# Mutations in a minibinder against an Enterobacterales fimbrial protein

The surface covered on this fimbrial protein from Enterobacterales had two main parts: a largely hydrophobic N-terminal helix tipped with lysines, and a long loop mixing asparagines with aliphatic side chains. A three-helix minibinder of 73 residues lay across both. All structures and binding effects described here were computed, and however reasonable, they remain unmeasured.

Target sequence: MSIKKSVIAAAVFASLSGVSMMANAAPSADVTLEGIITNTTCDVSVNNGLATLNVGVYKASSFTPNTQQGSVALPVELTNCADETGALIIQGQSASSDPSKQLFTAATGDTVGFMIKDANDVQVAESQNVALDVTSADTNSYSFNVGMGTTDATPAAGSYSVPVTVAYIVN

Starting binder: NIIADFARAIQQAILDVEDDEDSIIDTMNEINRIYQAFINALPGRSSMEVKREIERIFLSAYKALLKLLEEQQ

Computed backbone of the complex, before any changes:
């Protein structure tokens, strides 16, 4: 085992003790997600209550413009609801280079970001209604799938992080 | 203990990592899949302390691998 492999193993052991020997602020490909309740009685929980969803690592050469790379589940739970008809929406900034509004970016001028599919593997646009009726049952569940995307044939290597908001809108 | 089981799974996944770009990327994505499987299998209202500790272990290994990836330059 190389010295680098041993240092990685030690970092895992140190994490169990609360110490990281290889801590570094190196960039990663993340989506930060939060839930917002608007005109609903529901409490919305996104991503198991964790602030960041790590979408994975992809080579720049693996991207085809306007095509989602990767698929990581984004669970949404709605609790304490009345019986309501409505929709989930994902709010955020979309790339001006993508007129379909399916590429979520940190700034409108960016060409790299995140793409999101609904539970039926259909691409979701910013603020597009994803129909979901909820009941007064204890928990209503829905899962999106998140990946990375680009409108540029040659996306720049680097770390990308894009905030979005998941909200439930009553009809 | 679920936290110890997770740490062992991560450690197993990194044992065979080689010092080349493809191996490092594949390993980073593998530990992310293991992490997602563990976090999503927890009972619905499991303690946030348990979830955050699993996340901390994952991020420690992930960031170490990311540093190795950057050193492939």
């Amino acid at each position: 085992m190389s010295i680098k492999k041993s240092v990685i193993a030690a970092a895992v052991f140190a994490s169990l003790s609360g110490v990281s020997m290889m801590a570094n602020a190196a960039p990663s490909a993340d989506v930060t997600l939060e839930g917002i309740i608007t005109n609903t009685t529901c409490d919305v929980s996104v991503n198991n209550g964790l602030a960041t969803l790590n979408v994975g690592v992809y080579k720049a050469s693996s991207f085809t413009p306007n095509t989602q790379q990767g698929s990581v589940a984004l669970p949404v739970e709605l609790t304490n609801c009345a019986d309501e008809t409505g929709a989930l929406i994902i709010q955020g900034q979309s790339a001006s280079s993508d007129p379909s509004k399916q590429l979520f970016t940190a700034a409108t001028g960016d060409t790299v970001g995140f793409m999101i599919k609904d539970a039926n593997d259909v691409q979701v646009a910013e603020s597009q209604n994803v129909a979901l009726d909820v009941t007064s049952a204890d928990t209503n569940s829905y899962s999106f799938n998140v990946g990375m995307g680009t409108t540029d044939a040659t996306p720049a290597a680097g770390s990308y992080s894009v905030p979005v908001t998941v909200a439930y809108i009553v009809n | 203990n679920i936290i110890a089981d997770f740490a062992r799974a991560i450690q197993q996944a990194i044992l065979d990592v080689e010092d080349d770009e493809d191996s490092i990327i594949d390993t980073m994505n593998e530990i992310n899949r293991i992490y997602q499987a563990f976090i999503n299998a927890l009972p619905g209202r499991s303690s946030m302390e348990v979830k955050r500790e699993i996340e901390r272990i994952f991020l420690s290994a992930y960031k170490a691998l990311l540093k190795l990836l950057e050193e492939q330059q």

Each mutant was compared with its parent, the best design up to that point. Mutated positions belong to the binder, and the residues they contacted belong to the target.

## Glutamate 18 to tyrosine, lysine 63 to leucine

Glu18, in the binder's first loop, grazed target Lys5, while Lys63 in helix 3 brushed Asn24. Binding was predicted to stay about the same. Neither replacement held a lasting contact, suggesting that these peripheral interactions contributed little.

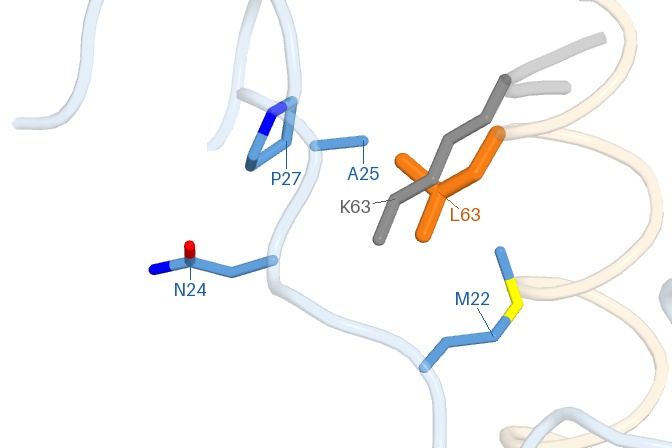
Lysine 63 to leucine near target Asn24 and Pro27, with the old side chain gray, the new one orange and target residues blue. Each close-up shows one of several predicted models, with close polar atoms joined by dashes; the text follows the consensus of the predictions, so the two can differ.

## Glutamate 18 to aspartate, arginine 56 to leucine

Alongside the marginal Glu18, this mutant changed Arg56 in helix 3, which lay against target Ser15 and hydrogen-bonded to its backbone. Predicted binding was essentially unchanged. Asp18 still grazed Lys5 and Leu56 disengaged, so the arginine's bond appeared dispensable.

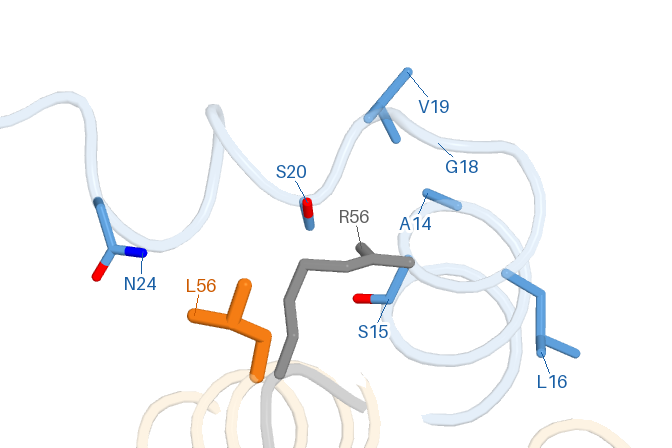
Arginine 56 to leucine near target Ser15 and Leu16.

## Lysine 51 to glutamine, leucine 65 to glutamate

In helix 3, Lys51 rested on target Asn48 and hydrogen-bonded to its backbone, and Leu65 leaned on Ile8. The pair was predicted to diminish binding sharply. No reliable binding geometry emerged. A carboxylate would suit the nonpolar Ile8 poorly, although either mutation could have been responsible.

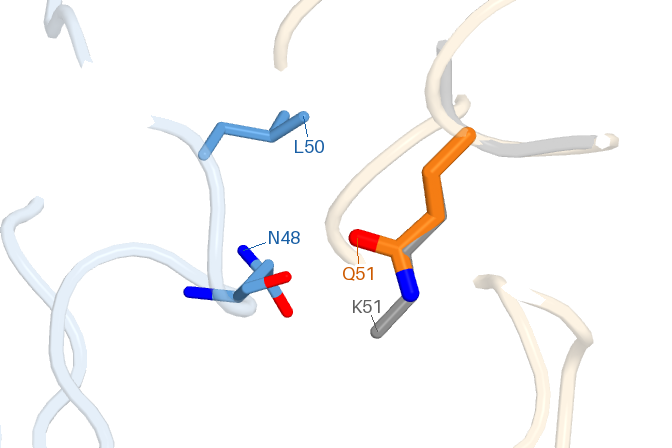
Lysine 51 to glutamine near target Asn48 and Leu50, superimposed on the parent's pose.

## Tyrosine 35 to tryptophan, glutamate 70 to methionine

Tyr35 in helix 2 lightly contacted target Leu50, as Glu70 in helix 3 did Pro27. Together the mutations were predicted to diminish binding greatly. Trp35 skimmed Leu50, Thr52 and Asn54, and Met70 skimmed Asn24. Such faint contacts did not explain the loss.

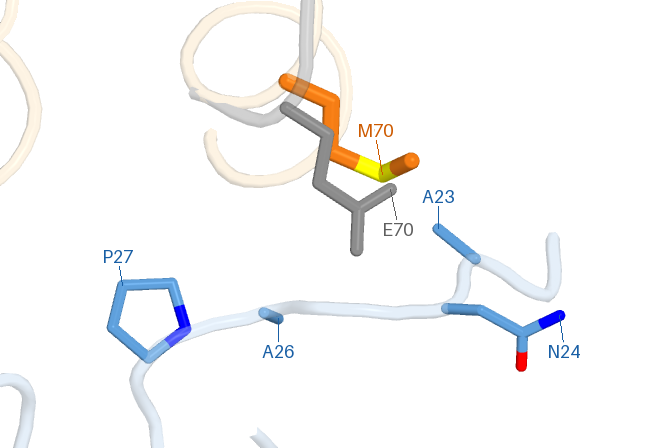
Glutamate 70 to methionine near target Asn24 and Pro27.

## Glutamate 18 to glutamine, arginine 56 to methionine

The parent's Glu18 bordered target Lys5, and its Arg56 bonded to Ser15. These neutral replacements left predicted binding much as it was. Gln18 stayed loosely beside Lys5 while Met56 found no regular partner, again implying that neither charge was required.

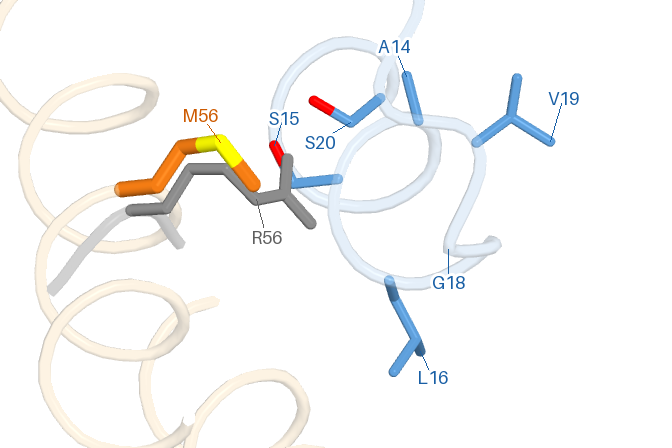
Arginine 56 to methionine near target Ser15 and Gly18.

## Isoleucine 25 to leucine, lysine 51 to tryptophan

Ile25 in helix 2 nestled against target Val57 and Lys59, while Lys51 engaged Asn48 at the loop's other end. A large drop in binding was predicted, and the mutant could not be placed reliably. Altered branching or the bulky indole may have spoiled the fit along the loop.

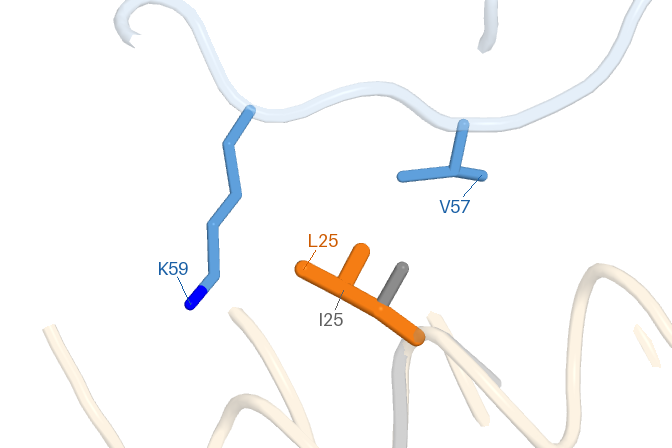
Isoleucine 25 to leucine near target Val57 and Lys59, superimposed on the parent's pose.

## Glutamate 21 to aspartate, arginine 56 to lysine

Glu21 in helix 2 just reached target Lys59, and Arg56 bonded to Ser15. Though both charges were preserved, the mutant was predicted to diminish binding. Asp21 fell out of contact, and Lys56 only brushed Ser15 and Gly18. Since other replacements of Arg56 had been tolerated, the shorter acid was the likelier cause.

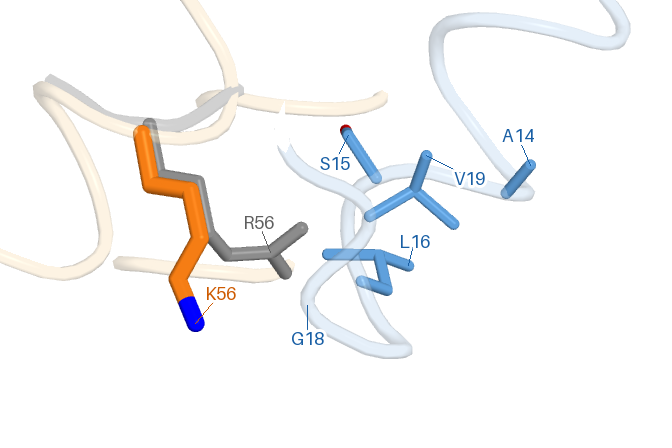
Arginine 56 to lysine near target Ser15 and Gly18.

## Glutamine 11 to valine, lysine 51 to arginine

Gln11 in helix 1 grazed target Ala9 and Phe13, and Lys51 bonded to the Asn48 backbone. This combination was predicted to diminish binding. Val11 settled against Val12, while Arg51 lay on Asn48 without the hydrogen bond. Every mutant lacking Lys51 had fared worse, hinting that lysine fitted best, though each carried another mutation.

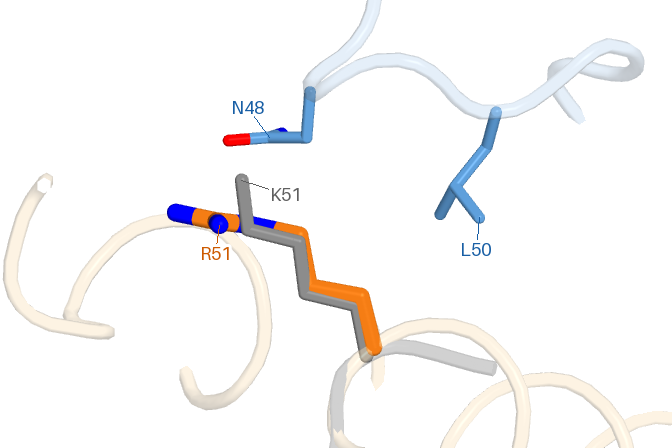
Lysine 51 to arginine near target Asn48 and Leu50.

## Methionine 28 to phenylalanine, phenylalanine 58 to threonine

Met28 in helix 2 covered target Val57, and Phe58 in helix 3 lay against Asn54. The mutations were predicted to diminish binding severely, and no dependable pose was found. A rigid ring may have fitted beside Val57 less well than flexible methionine, though the effects were not separated.

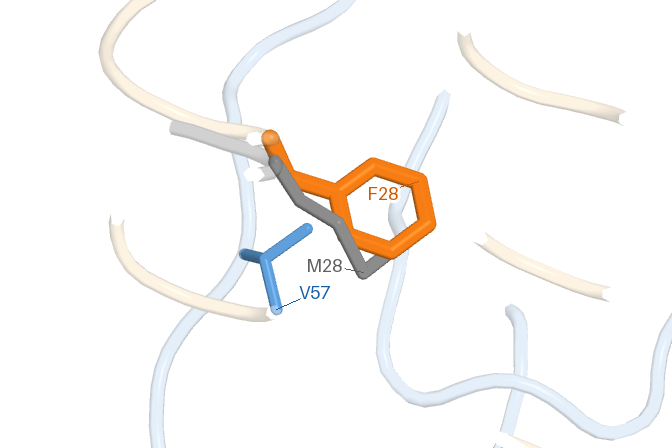
Methionine 28 to phenylalanine beside target Val57.

## Aspartate 19 to alanine, glutamate 53 to lysine

Asp19 in the first loop formed a salt bridge with target Lys4, whereas Glu53 in helix 3 had no regular partner. Little change in binding was predicted. Neither new residue engaged the target, and binder Lys51 lost its hydrogen bond to Asn48. Apparently neither that bond nor the salt bridge was essential.

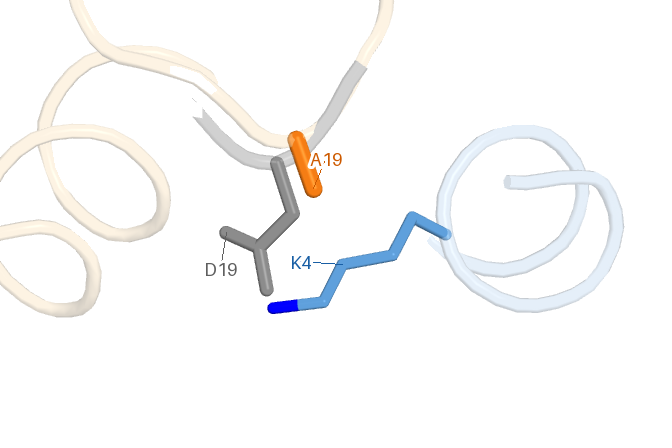
Aspartate 19 to alanine beside target Lys4.

## Leucine 15 to alanine, phenylalanine 58 to proline

Leu15 in helix 1 brushed target Met1 and Lys5, and Phe58 rested on Asn54. Despite proline's tendency to disrupt helices, predicted binding held roughly level. Both positions disengaged, the pose shifted, and binder Tyr62 left Val57. Phe58 thus seemed replaceable, casting more suspicion on the earlier mutation of Met28.

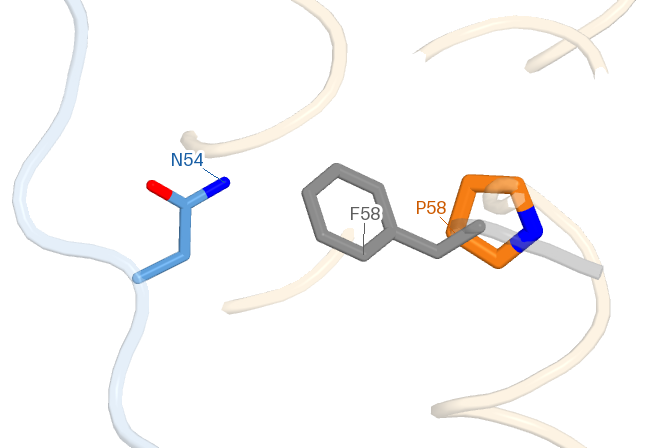
Phenylalanine 58 to proline beside target Asn54.

## Alanine 7 to arginine, valine 17 to isoleucine

Ala7 in helix 1 contacted target Leu16, and Val17 in the first loop lay against Lys5, making a backbone hydrogen bond. The mutant was predicted neither to boost nor to diminish binding appreciably. Arg7 bonded to the Leu16 backbone, and Ile17 switched to Ile8. Binder Ile10 gained Leu16, and binder Ile14 gained Val12 and Phe13, perhaps merely offsetting the loss at Lys5.

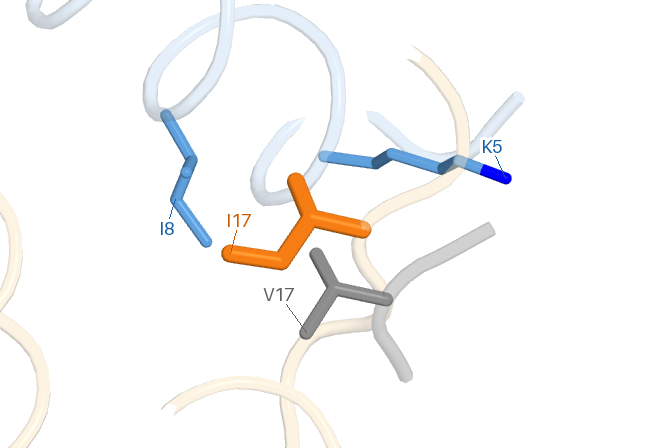
Valine 17 to isoleucine near target Lys5 and Ile8.

## Glutamine 36 to histidine, tyrosine 62 to phenylalanine

Gln36 in helix 2 touched Val72 on a target strand. Tyr62 in helix 3 contacted Ser28, Asn54 and Val57, hydrogen-bonding to Asn54. The pair was predicted to boost binding and became the new parent. His36 lay against Leu53 and Val72 and bonded to the Asn54 backbone, while Phe62 kept only the packing against Asn54 and Val57. Imidazole, offering a flat face and polar nitrogens, plausibly suited this mixed surface, although neither mutation was tested alone.

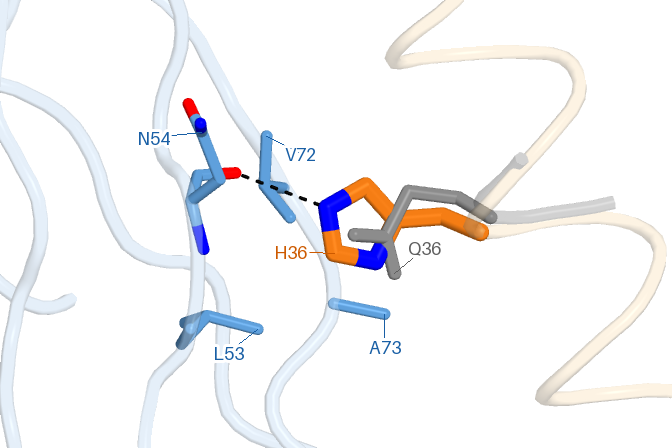
Glutamine 36 to histidine among target Leu53, Asn54 and Val72.

## Asparagine 32 to serine, phenylalanine 62 to threonine

Asn32 in helix 2 rested on target Asn54 and bonded to its backbone, while Phe62 covered Asn54 and Val57. Shrinking both was predicted to diminish binding substantially. Ser32 scarcely reached Asn54 and Thr62 disengaged. Binder Asn29 also lost its packing against Val57, and binder His36 against Leu53, suggesting a wider loosening along the loop.

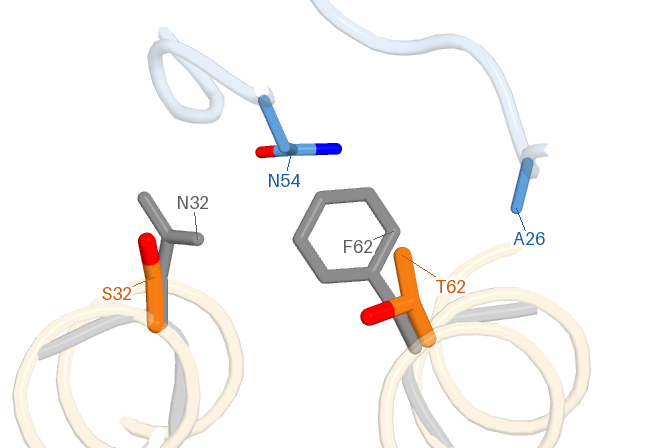
Asparagine 32 to serine and phenylalanine 62 to threonine near target Ala26 and Asn54, with the parent superimposed on the new pose.

## Serine 46 to valine, leucine 66 to tyrosine

In this parent, neither Ser46 in the second loop nor Leu66 in helix 3 consistently touched the target. The mutations were predicted to boost binding, and both were carried forward. Val46 remained unengaged, Tyr66 grazed Gly158 and Ser159, and binder Met48 gained contact with Leu50. The benefit may have come indirectly, through that hydrophobic packing.

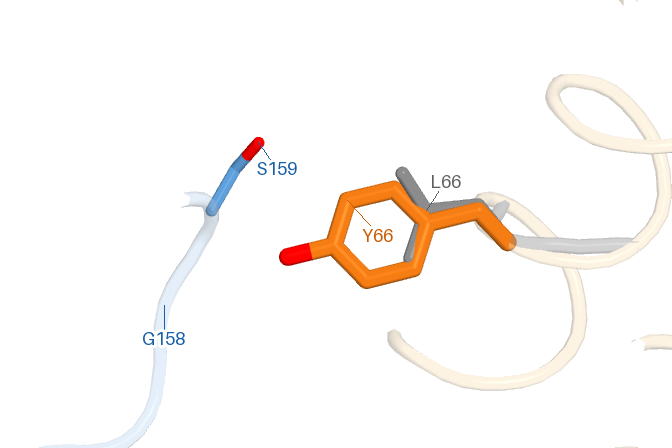
Leucine 66 to tyrosine near target Gly158 and Ser159, with the parent superimposed on the new pose.

## Asparagine 40 to leucine, lysine 63 to tryptophan

Asn40 in helix 2 hydrogen-bonded to target Asn48, and Lys63 brushed Asn24. These hydrophobic replacements were predicted to diminish binding. Trp63 lay against Ala26, but Leu40 disengaged and binder Met48 lost Leu50. The new ring contact probably failed to compensate for a weaker hold on the loop.

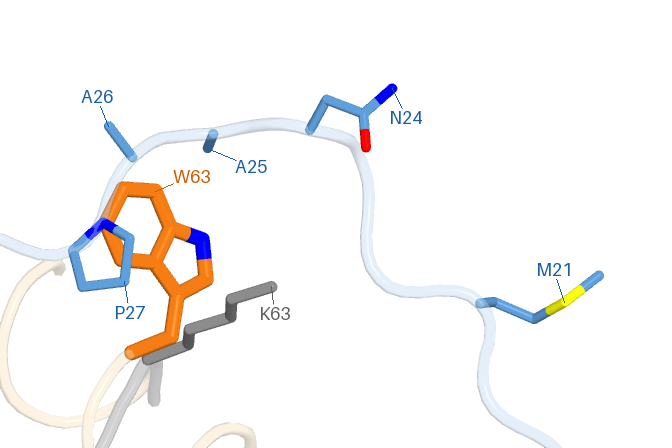
Lysine 63 to tryptophan near target Asn24, Ala26 and Pro27.

## What the predictions favored on this target

The best design carried His36, Val46, Phe62 and Tyr66. It was predicted to bind better than the starting design, with a confidently modelled interface.

Final binder: NIIADFARAIQQAILDVEDDEDSIIDTMNEINRIYHAFINALPGRVSMEVKREIERIFLSAFKALYKLLEEQQ

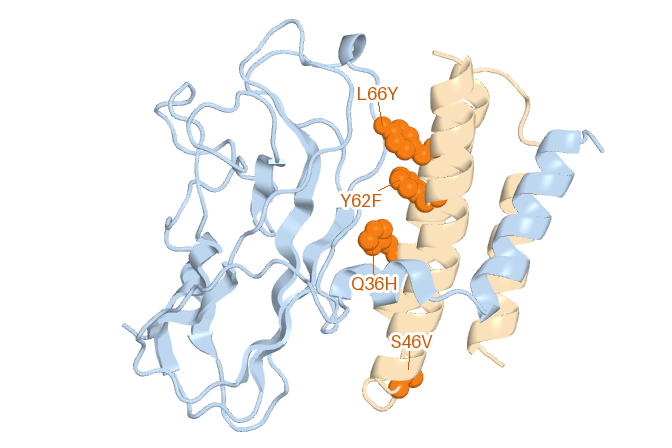
The final complex, with the target pale blue, the binder pale orange and mutated side chains as orange spheres.

The predictions chiefly favored a close fit along the target loop from Asn48 to Lys59. Binder Asn29, Asn32, His36 and Lys51 supplied hydrogen bonds to its backbone, Asn40 bonded to Asn48, and Asp22 paired with Lys59. Nonpolar side chains completed the fit: Ile25, Met28 and aromatic Phe62 around target Val57, and Ile39 and Met48 against Leu50. On the N-terminal helix, target Ile8 was matched by the binder's aliphatic Ile14 and Leu65.

Binder positions 18 and 19 appeared permissive, and position 56 accepted leucine or methionine. Because mutations came in pairs, the cautions were tentative: the predictions favored avoiding replacement of Lys51, smaller residues at 21, 32 and 62, reshaping at 25, 28 and 35, leucine at 40, and a charge facing target Ile8.